Interviewer: What stands out at this site on the target, a DUF86 domain-containing protein from unclassified Betaproteobacteria?

Designer: A phenylalanine, its aromatic ring set on a helix among both greasy and charged neighbours. Every structure and verdict on binding here comes from computation, not experiment.

Interviewer: The target reads: MVDRDVVLRKSEAIEHHTSRLRDKMPVQAAALEANESLLNDVCFDLLQAVQACIDLAVHACTHEALGVPSSPSTAFALLANHGVIEAPLADRLSRAAGLRNIIVHRYTDLAASKLADAINAGLTDLDDFAAALRARAGTRHAQ

The starting design, a 64-residue minibinder, reads: SNSISAMAYVYEKLIKFMDTGDSENPEKLRKFFKDLEEELKKRGATEKQLESFKKFAKKFGVEL

Co-folded model of the target and the binder:
Amino acid sequence: MVDRDVVLRKSEAIEHHTSRLRDKMPVQAAALEANESLLNDVCFDLLQAVQACIDLAVHACTHEALGVPSSPSTAFALLANHGVIEAPLADRLSRAAGLRNIIVHRYTDLAASKLADAINAGLTDLDDFAAALRARAGTRHAQ
Amino acid sequence: SNSISAMAYVYEKLIKFMDTGDSENPEKLRKFFKDLEEELKKRGATEKQLESFKKFAKKFGVEL
Repeated sequence: MVDRDVVLRKSEAIEHHTSRLRDKMPVQAAALEANESLLNDVCFDLLQAVQACIDLAVHACTHEALGVPSSPSTAFALLANHGVIEAPLADRLSRAAGLRNIIVHRYTDLAASKLADAINAGLTDLDDFAAALRARAGTRHAQ
Repeated sequence: SNSISAMAYVYEKLIKFMDTGDSENPEKLRKFFKDLEEELKKRGATEKQLESFKKFAKKFGVEL
């Protein structure tokens, strides 16, 4: 079973950083290209939110004996294969894990538009994951 | 240029460090940033690059 303290701490981290990103919405790619301070702020918060999702997914895979993910980013697929989250959400979260690579190379021609899109359209998926794992921790504890 | 390359290196190291789980320990987090600052100096980071790195560390609550 998942550790309640880990689930709550990671869920709070996800929601904290998505809230900070929402305060900056809508984010325009041109603004990221023109304002290094804004780019750094959104990269920091997006990295923190995505990493907390990956950490929570790996924790759940391990503590519910769903298998050992081959990388942190593949843990979402294991959760879907075992019915913890819906497959479409797992697919979107797996793509969100790829944002870590976009953040590393954030000065490429396409990085600003990918980061803007992820912030403007993708934050709900991160919050939905946090809520699903929080609900699972409460439900499984009672059973 | 050099600024971009240095921060790409920083993010690659940070992601690997975060994947260990050790980034949640404040003492290990400070050591990570301190060690990485020294490595950047050894690799010839400019004063501007080191200043940017210090601002980045501050987002994590680490004063260098």

The first round makes E12F/L14M in the binder's first helix. Glu12 grazes the target's Val104, and Leu14 rests on its Leu47. Is predicted binding better?

Designer: No, worse. Phe12 settles against Val104, Met14 hardly reaches Leu47, and the binder's Tyr11 loses a hydrogen bond to the target's Arg106. These shifts don't clearly explain the decline, and the starting design stays the running best.

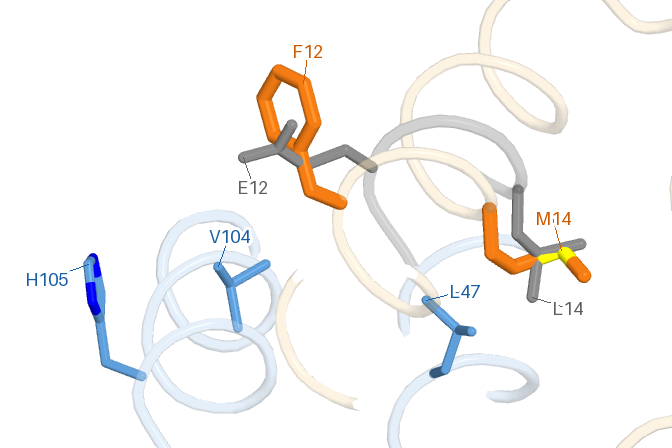
E12F/L14M near Leu47, Val104 and His105, with old side chains gray, new ones orange and target residues blue. In every panel, a dashed line is a polar contact in that particular model; the text counts only contacts that most of the models share.

Interviewer: Take I4Y/D19V. Ile4 lies against the target's Tyr107, while Asp19 hydrogen-bonds to its Gln51 and forms a salt bridge with its Arg100. Does this disrupt association?

Designer: Yes, severely, in the prediction. No reliable pose emerges. Valine can make neither of the aspartate's polar interactions, and tyrosine may crowd the start of the helix. Both are dropped.

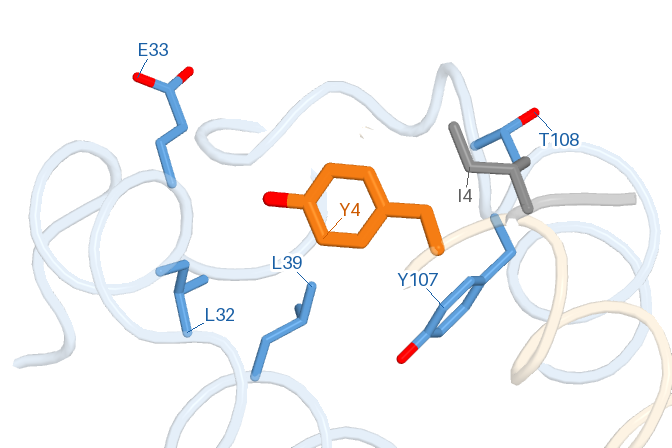
I4Y beside the target's Leu39, Tyr107 and Thr108.

Interviewer: K59E/F60D is in the third helix. Both original residues touch that target phenylalanine, Phe44, and Lys59 also pairs with the target's Asp41. Gain, loss or no change?

Designer: A large predicted loss, with no dependable placement of the binder. Two new acids would probably repel Asp41 and give Phe44 poor cover. The starting design stands.

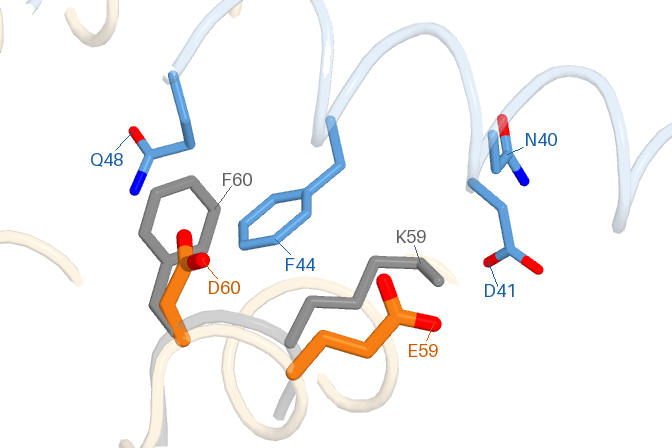
K59E/F60D laid onto the earlier pose, by the target's Asp41, Phe44 and Gln48.

Interviewer: Assume L14I/K59E, replacing the leucine on the target's Leu47 and the lysine on its Asp41 and Phe44. Is binding predicted to drop?

Designer: Yes, steeply, and again the pose is uncertain. Leucine to isoleucine is a modest change, so I suspect the charge reversal facing Asp41, though it isn't tested alone. Neither is kept.

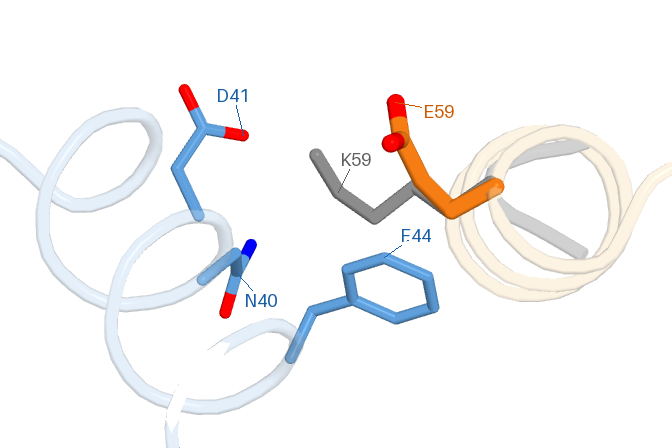
K59E on the earlier pose, near the target's Asn40, Asp41 and Phe44.

Interviewer: With I4G/Y11F, Ile4 starts out on the target's Tyr107. Tyr11 touches its Leu47, Ile103, Val104 and Arg106, hydrogen-bonding to the last. Keep or toss?

Designer: Keep; predicted binding improves, making this the running best. Gly4 has no stable contact, while Phe11 nestles among the target's Cys43, Phe44, Leu47, Ile103 and Arg106. The binder's Met7, Ala8 and Phe56 now reach Asn40, Tyr107 and Phe44 respectively. Shedding the hydroxyl may suit this largely greasy pocket, and glycine may let the helix settle closer, but the credit can't be divided.

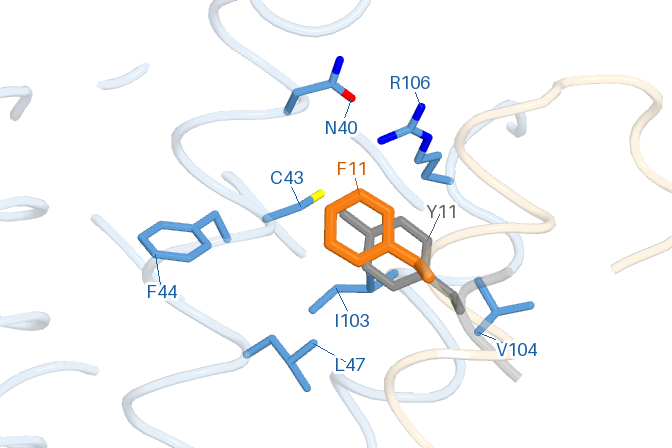
Y11F among the target's Cys43, Phe44, Leu47, Ile103 and Arg106.

Interviewer: In the running best, Glu12 leans on the target's Val104 and Phe60 on its Phe44. Does E12N/F60L leave binding intact?

Designer: No, it badly impairs predicted binding, so we discard it. Asn12 and Leu60 touch the same partners, leaving the cause unclear. Perhaps leucine is a poor substitute for ring-against-ring packing, or asparagine weakens the helix.

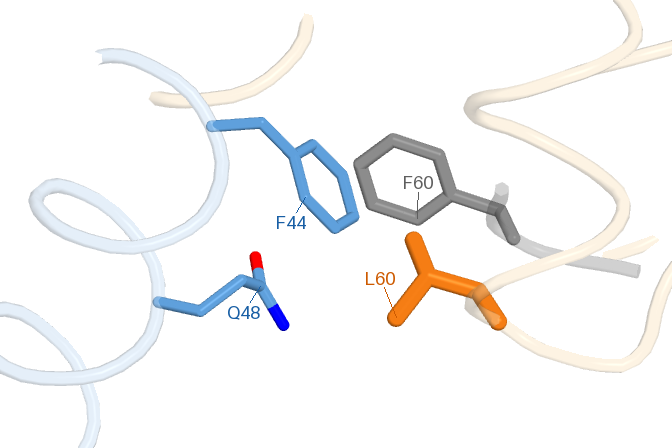
F60L next to the target's Phe44 and Gln48.

Interviewer: F11V/E12D changes the phenylalanine in the target's pocket and the glutamate on its Val104. Is the binder expected to bind better?

Designer: No, far worse, with no credible pose. Valine probably leaves much of the pocket empty, and both replacements are poorer helix formers. The running best holds.

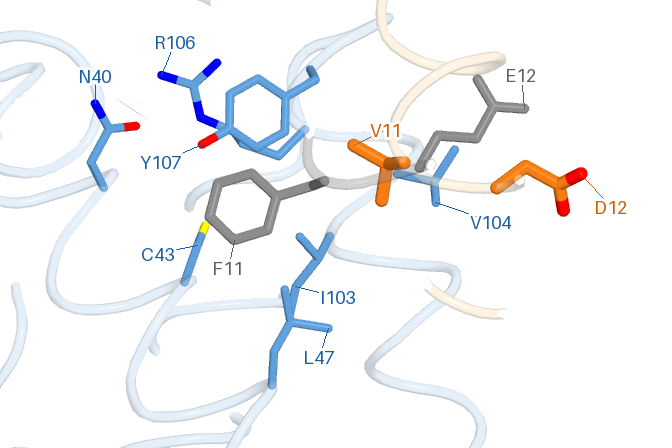
F11V/E12D facing the target's Cys43, Leu47, Ile103 and Val104.

Interviewer: Consider M18L/S52M. Met18 contacts the target's Leu47 and Gln51, while Ser52, in the third helix, has no lasting partner. Is association disrupted?

Designer: No, it's predicted to strengthen, and both mutations carry forward. Leu18 keeps the same partners, and Met52 reaches the target's Glu36. The less flexible leucine may pack more neatly, or the long methionine may add useful surface.

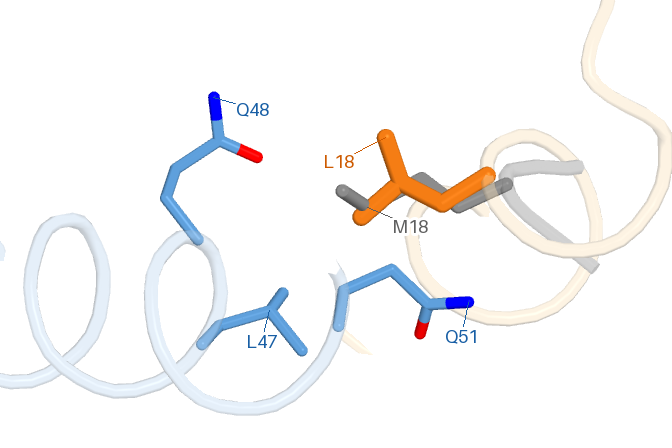
M18L alongside the target's Leu47, Gln48 and Gln51.

Interviewer: F11W/K59Y alters the pocket phenylalanine and the lysine that spans the target's Asp41 and Phe44. Gain, loss or no change?

Designer: A heavy predicted loss, without a trustworthy pose. Tryptophan may be too big for the pocket, and tyrosine cannot supply the salt bridge. Neither stays.

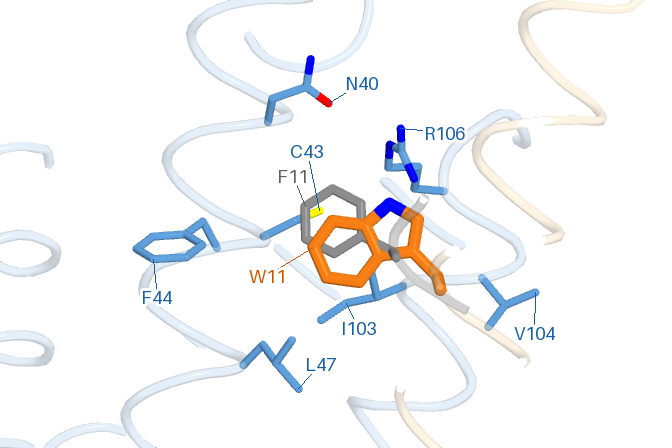
F11W amid the target's Cys43, Phe44, Leu47 and Ile103.

Interviewer: Suppose we introduce G4S/E24V. Gly4 just brushes the target's Glu36, Arg106 and Tyr107. Glu24, in a binder loop, forms salt bridges with the target's Arg9 and Lys10. Does predicted binding fall?

Designer: Yes, sharply, so the pair is dropped. Ser4 touches Tyr107, but Val24 finds no steady partner, and the binder's Met7 comes off the target's Asn40. Losing the acid opposite two positive charges is a plausible cause, though the serine may also nudge the helix.

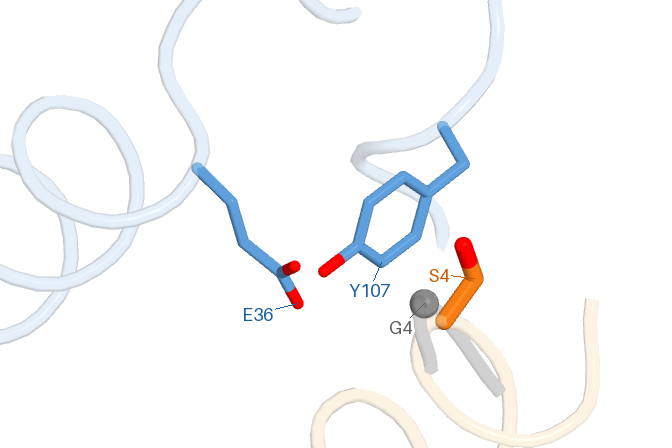
G4S near the target's Glu36 and Tyr107.

Interviewer: In A8S/K34E, Ala8 skims the target's Val104, Arg106 and Tyr107. Lys34, in the second helix, has no consistent target contact. Keep or toss?

Designer: Keep; computed binding improves, giving a new running best. Ser8 hydrogen-bonds to the backbone of Val104 and packs against Tyr107. The binder's Met7 gains a backbone hydrogen bond with Arg106, and its Lys55 gains a hydrogen bond to the target's Ser37. A small hydroxyl seems well suited to this close approach. Glu34 stays off the interface, though an indirect contribution is possible.

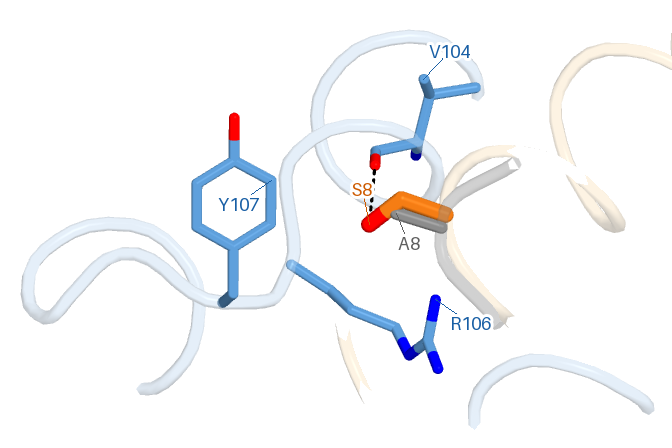
A8S beside the target's Val104, Arg106 and Tyr107.

Interviewer: Phe11 sits in the target's pocket, and Leu18 against its Leu47 and Gln51. Does F11M/L18F leave binding intact?

Designer: No, predicted binding suffers greatly, and no convincing pose remains. Flexible methionine may not replace the flat ring, and a ring at 18 may be too bulky. We keep neither.

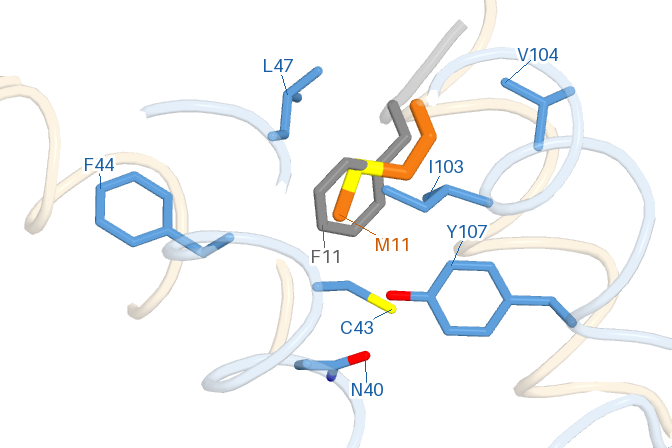
F11M surrounded by the target's Cys43, Phe44, Leu47 and Ile103.

Interviewer: For M7I/E24K, Met7 touches the target's Asn40 and Arg106, with that backbone hydrogen bond, and Glu24 pairs with its Arg9 and Lys10. Better predicted binding?

Designer: No, much worse, and the binder can't be placed reliably. Lysine would face two like charges, and branched isoleucine may lack methionine's reach. The running best is unchanged.

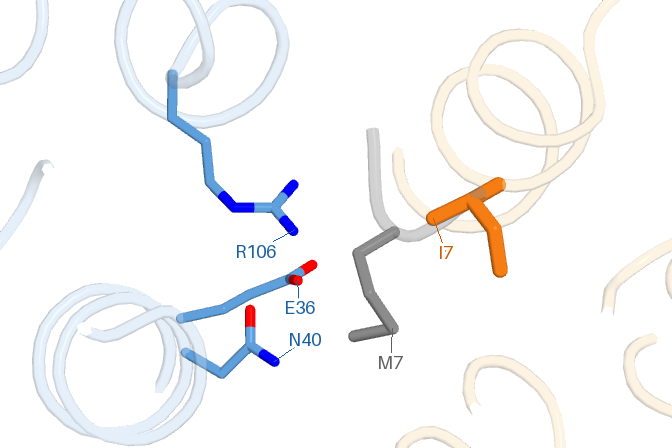
M7I laid onto the earlier pose, near the target's Glu36, Asn40 and Arg106.

Interviewer: E12Y/L14V replaces the glutamate on the target's Val104 and the leucine on its Leu47. Does it disrupt association?

Designer: No, predicted association is about the same, so the running best stays. Tyr12 rests on Val104, Val14 only grazes Leu47, and the hydrogen bonds from the binder's Met7 and Lys55 disappear. Those contacts may be dispensable, or the tyrosine may compensate.

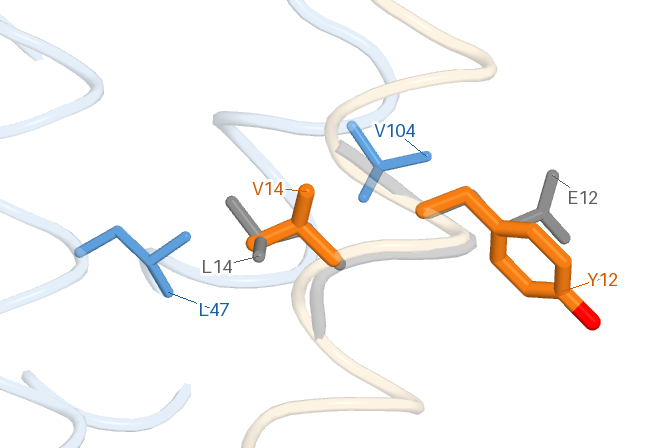
E12Y/L14V by the target's Leu47 and Val104.

Interviewer: F11E/L18R changes the pocket ring and the leucine on the target's Leu47 and Gln51. Gain, loss or no change?

Designer: A large loss in the model, with no settled pose. Both mutations put charges against the greasy surface around Leu47, where giving up water is probably costly. Both are discarded.

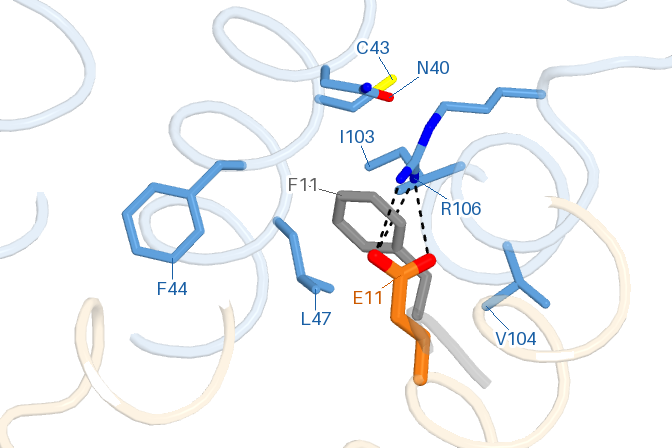
F11E among the target's Cys43, Phe44, Leu47 and Ile103.

Interviewer: Assume F11L/E24D, at the pocket phenylalanine and the glutamate bridging the target's Arg9 and Lys10. Is binding predicted to drop?

Designer: Yes, a long way, so neither is kept. Asp24 preserves both salt bridges, but Leu11 touches only the target's Ile103 and Val104. The binder's Met7 loses its Asn40 contact and Arg106 hydrogen bond, and its Leu14 leaves Leu47. That points toward position 11, where leucine seems unable to span the pocket.

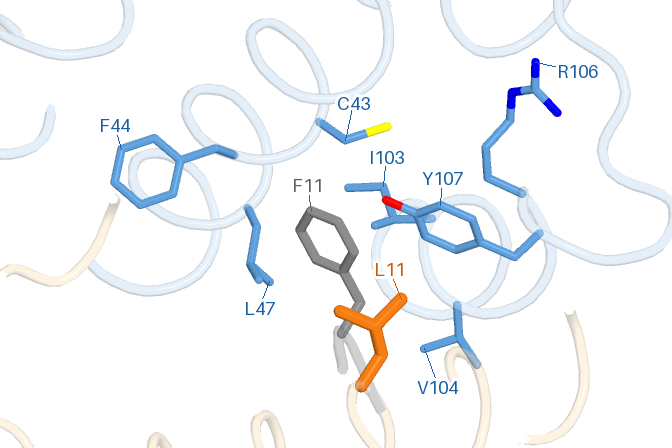
F11L near the target's Phe44, Leu47, Ile103 and Val104.

Interviewer: With E12N/K59I, Glu12 lies on the target's Val104, and Lys59 covers its Asp41 and Phe44, salt-bridging the former. Keep or toss?

Designer: Toss; predicted binding is far worse, with no reliable pose. Isoleucine can't pair with Asp41, but Asn12 appeared in an earlier large loss too, so either could be responsible.

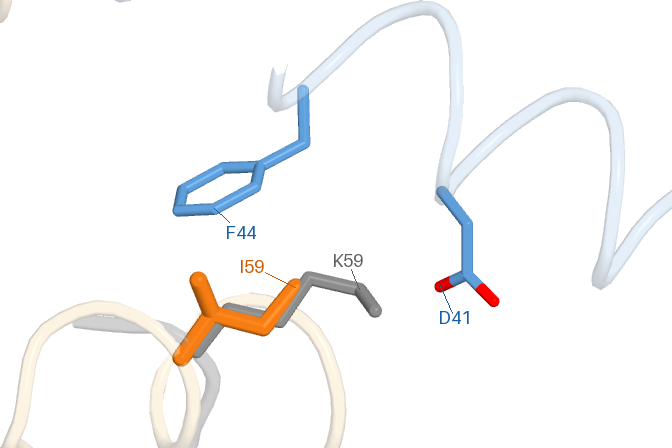
K59I on the earlier pose, facing the target's Asp41 and Phe44.

Interviewer: Which design is best overall?

Designer: The one carrying I4G/A8S/Y11F/M18L/K34E/S52M. It has a confidently modelled interface and is predicted to bind far better than the start.

Its sequence is: SNSGSAMSYVFEKLIKFLDTGDSENPEKLRKFFEDLEEELKKRGATEKQLEMFKKFAKKFGVEL

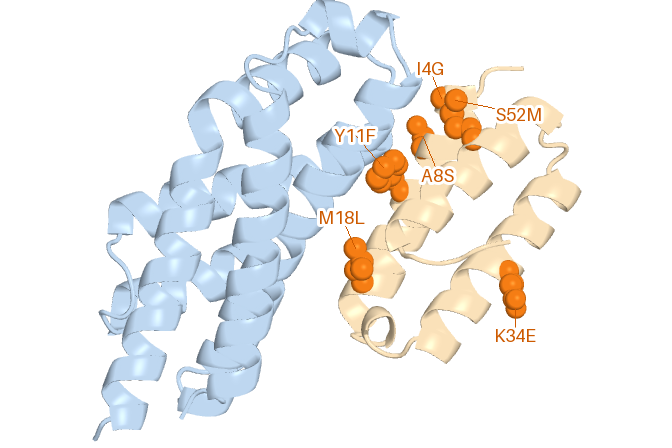
The final complex, with the target pale blue, the binder pale orange and side chains that differ from the start as orange spheres.

Interviewer: So what does this target want from a binder?

Designer: The predictions favor a hydrophobic core, with the binder's Phe11 in the pocket of Cys43, Phe44, Leu47, Ile103 and Arg106. The binder's Ile15 and Leu18 cover the target's Leu47, and its Phe56 and Phe60 meet Phe44. Near the target's Tyr107, they favor small residues, Gly4 and Ser8, the serine offering a hydrogen bond to the backbone of Val104. Methionines at binder positions 7 and 52 reach the target's Asn40 and Glu36.

Around that core they favor matched charges: the binder's Asp19 with Arg100, its Glu24 with Arg9 and Lys10, and its Lys59 with Asp41. Binder positions 12 and 14 allow some variation, although every design with asparagine or aspartate at 12 fares badly.

Since the mutations come in pairs, individual blame is an inference. Still, the predictions argue against removing or reversing those charges, putting charge on the greasy patch, or replacing Phe11 with anything smaller, more flexible or bulkier.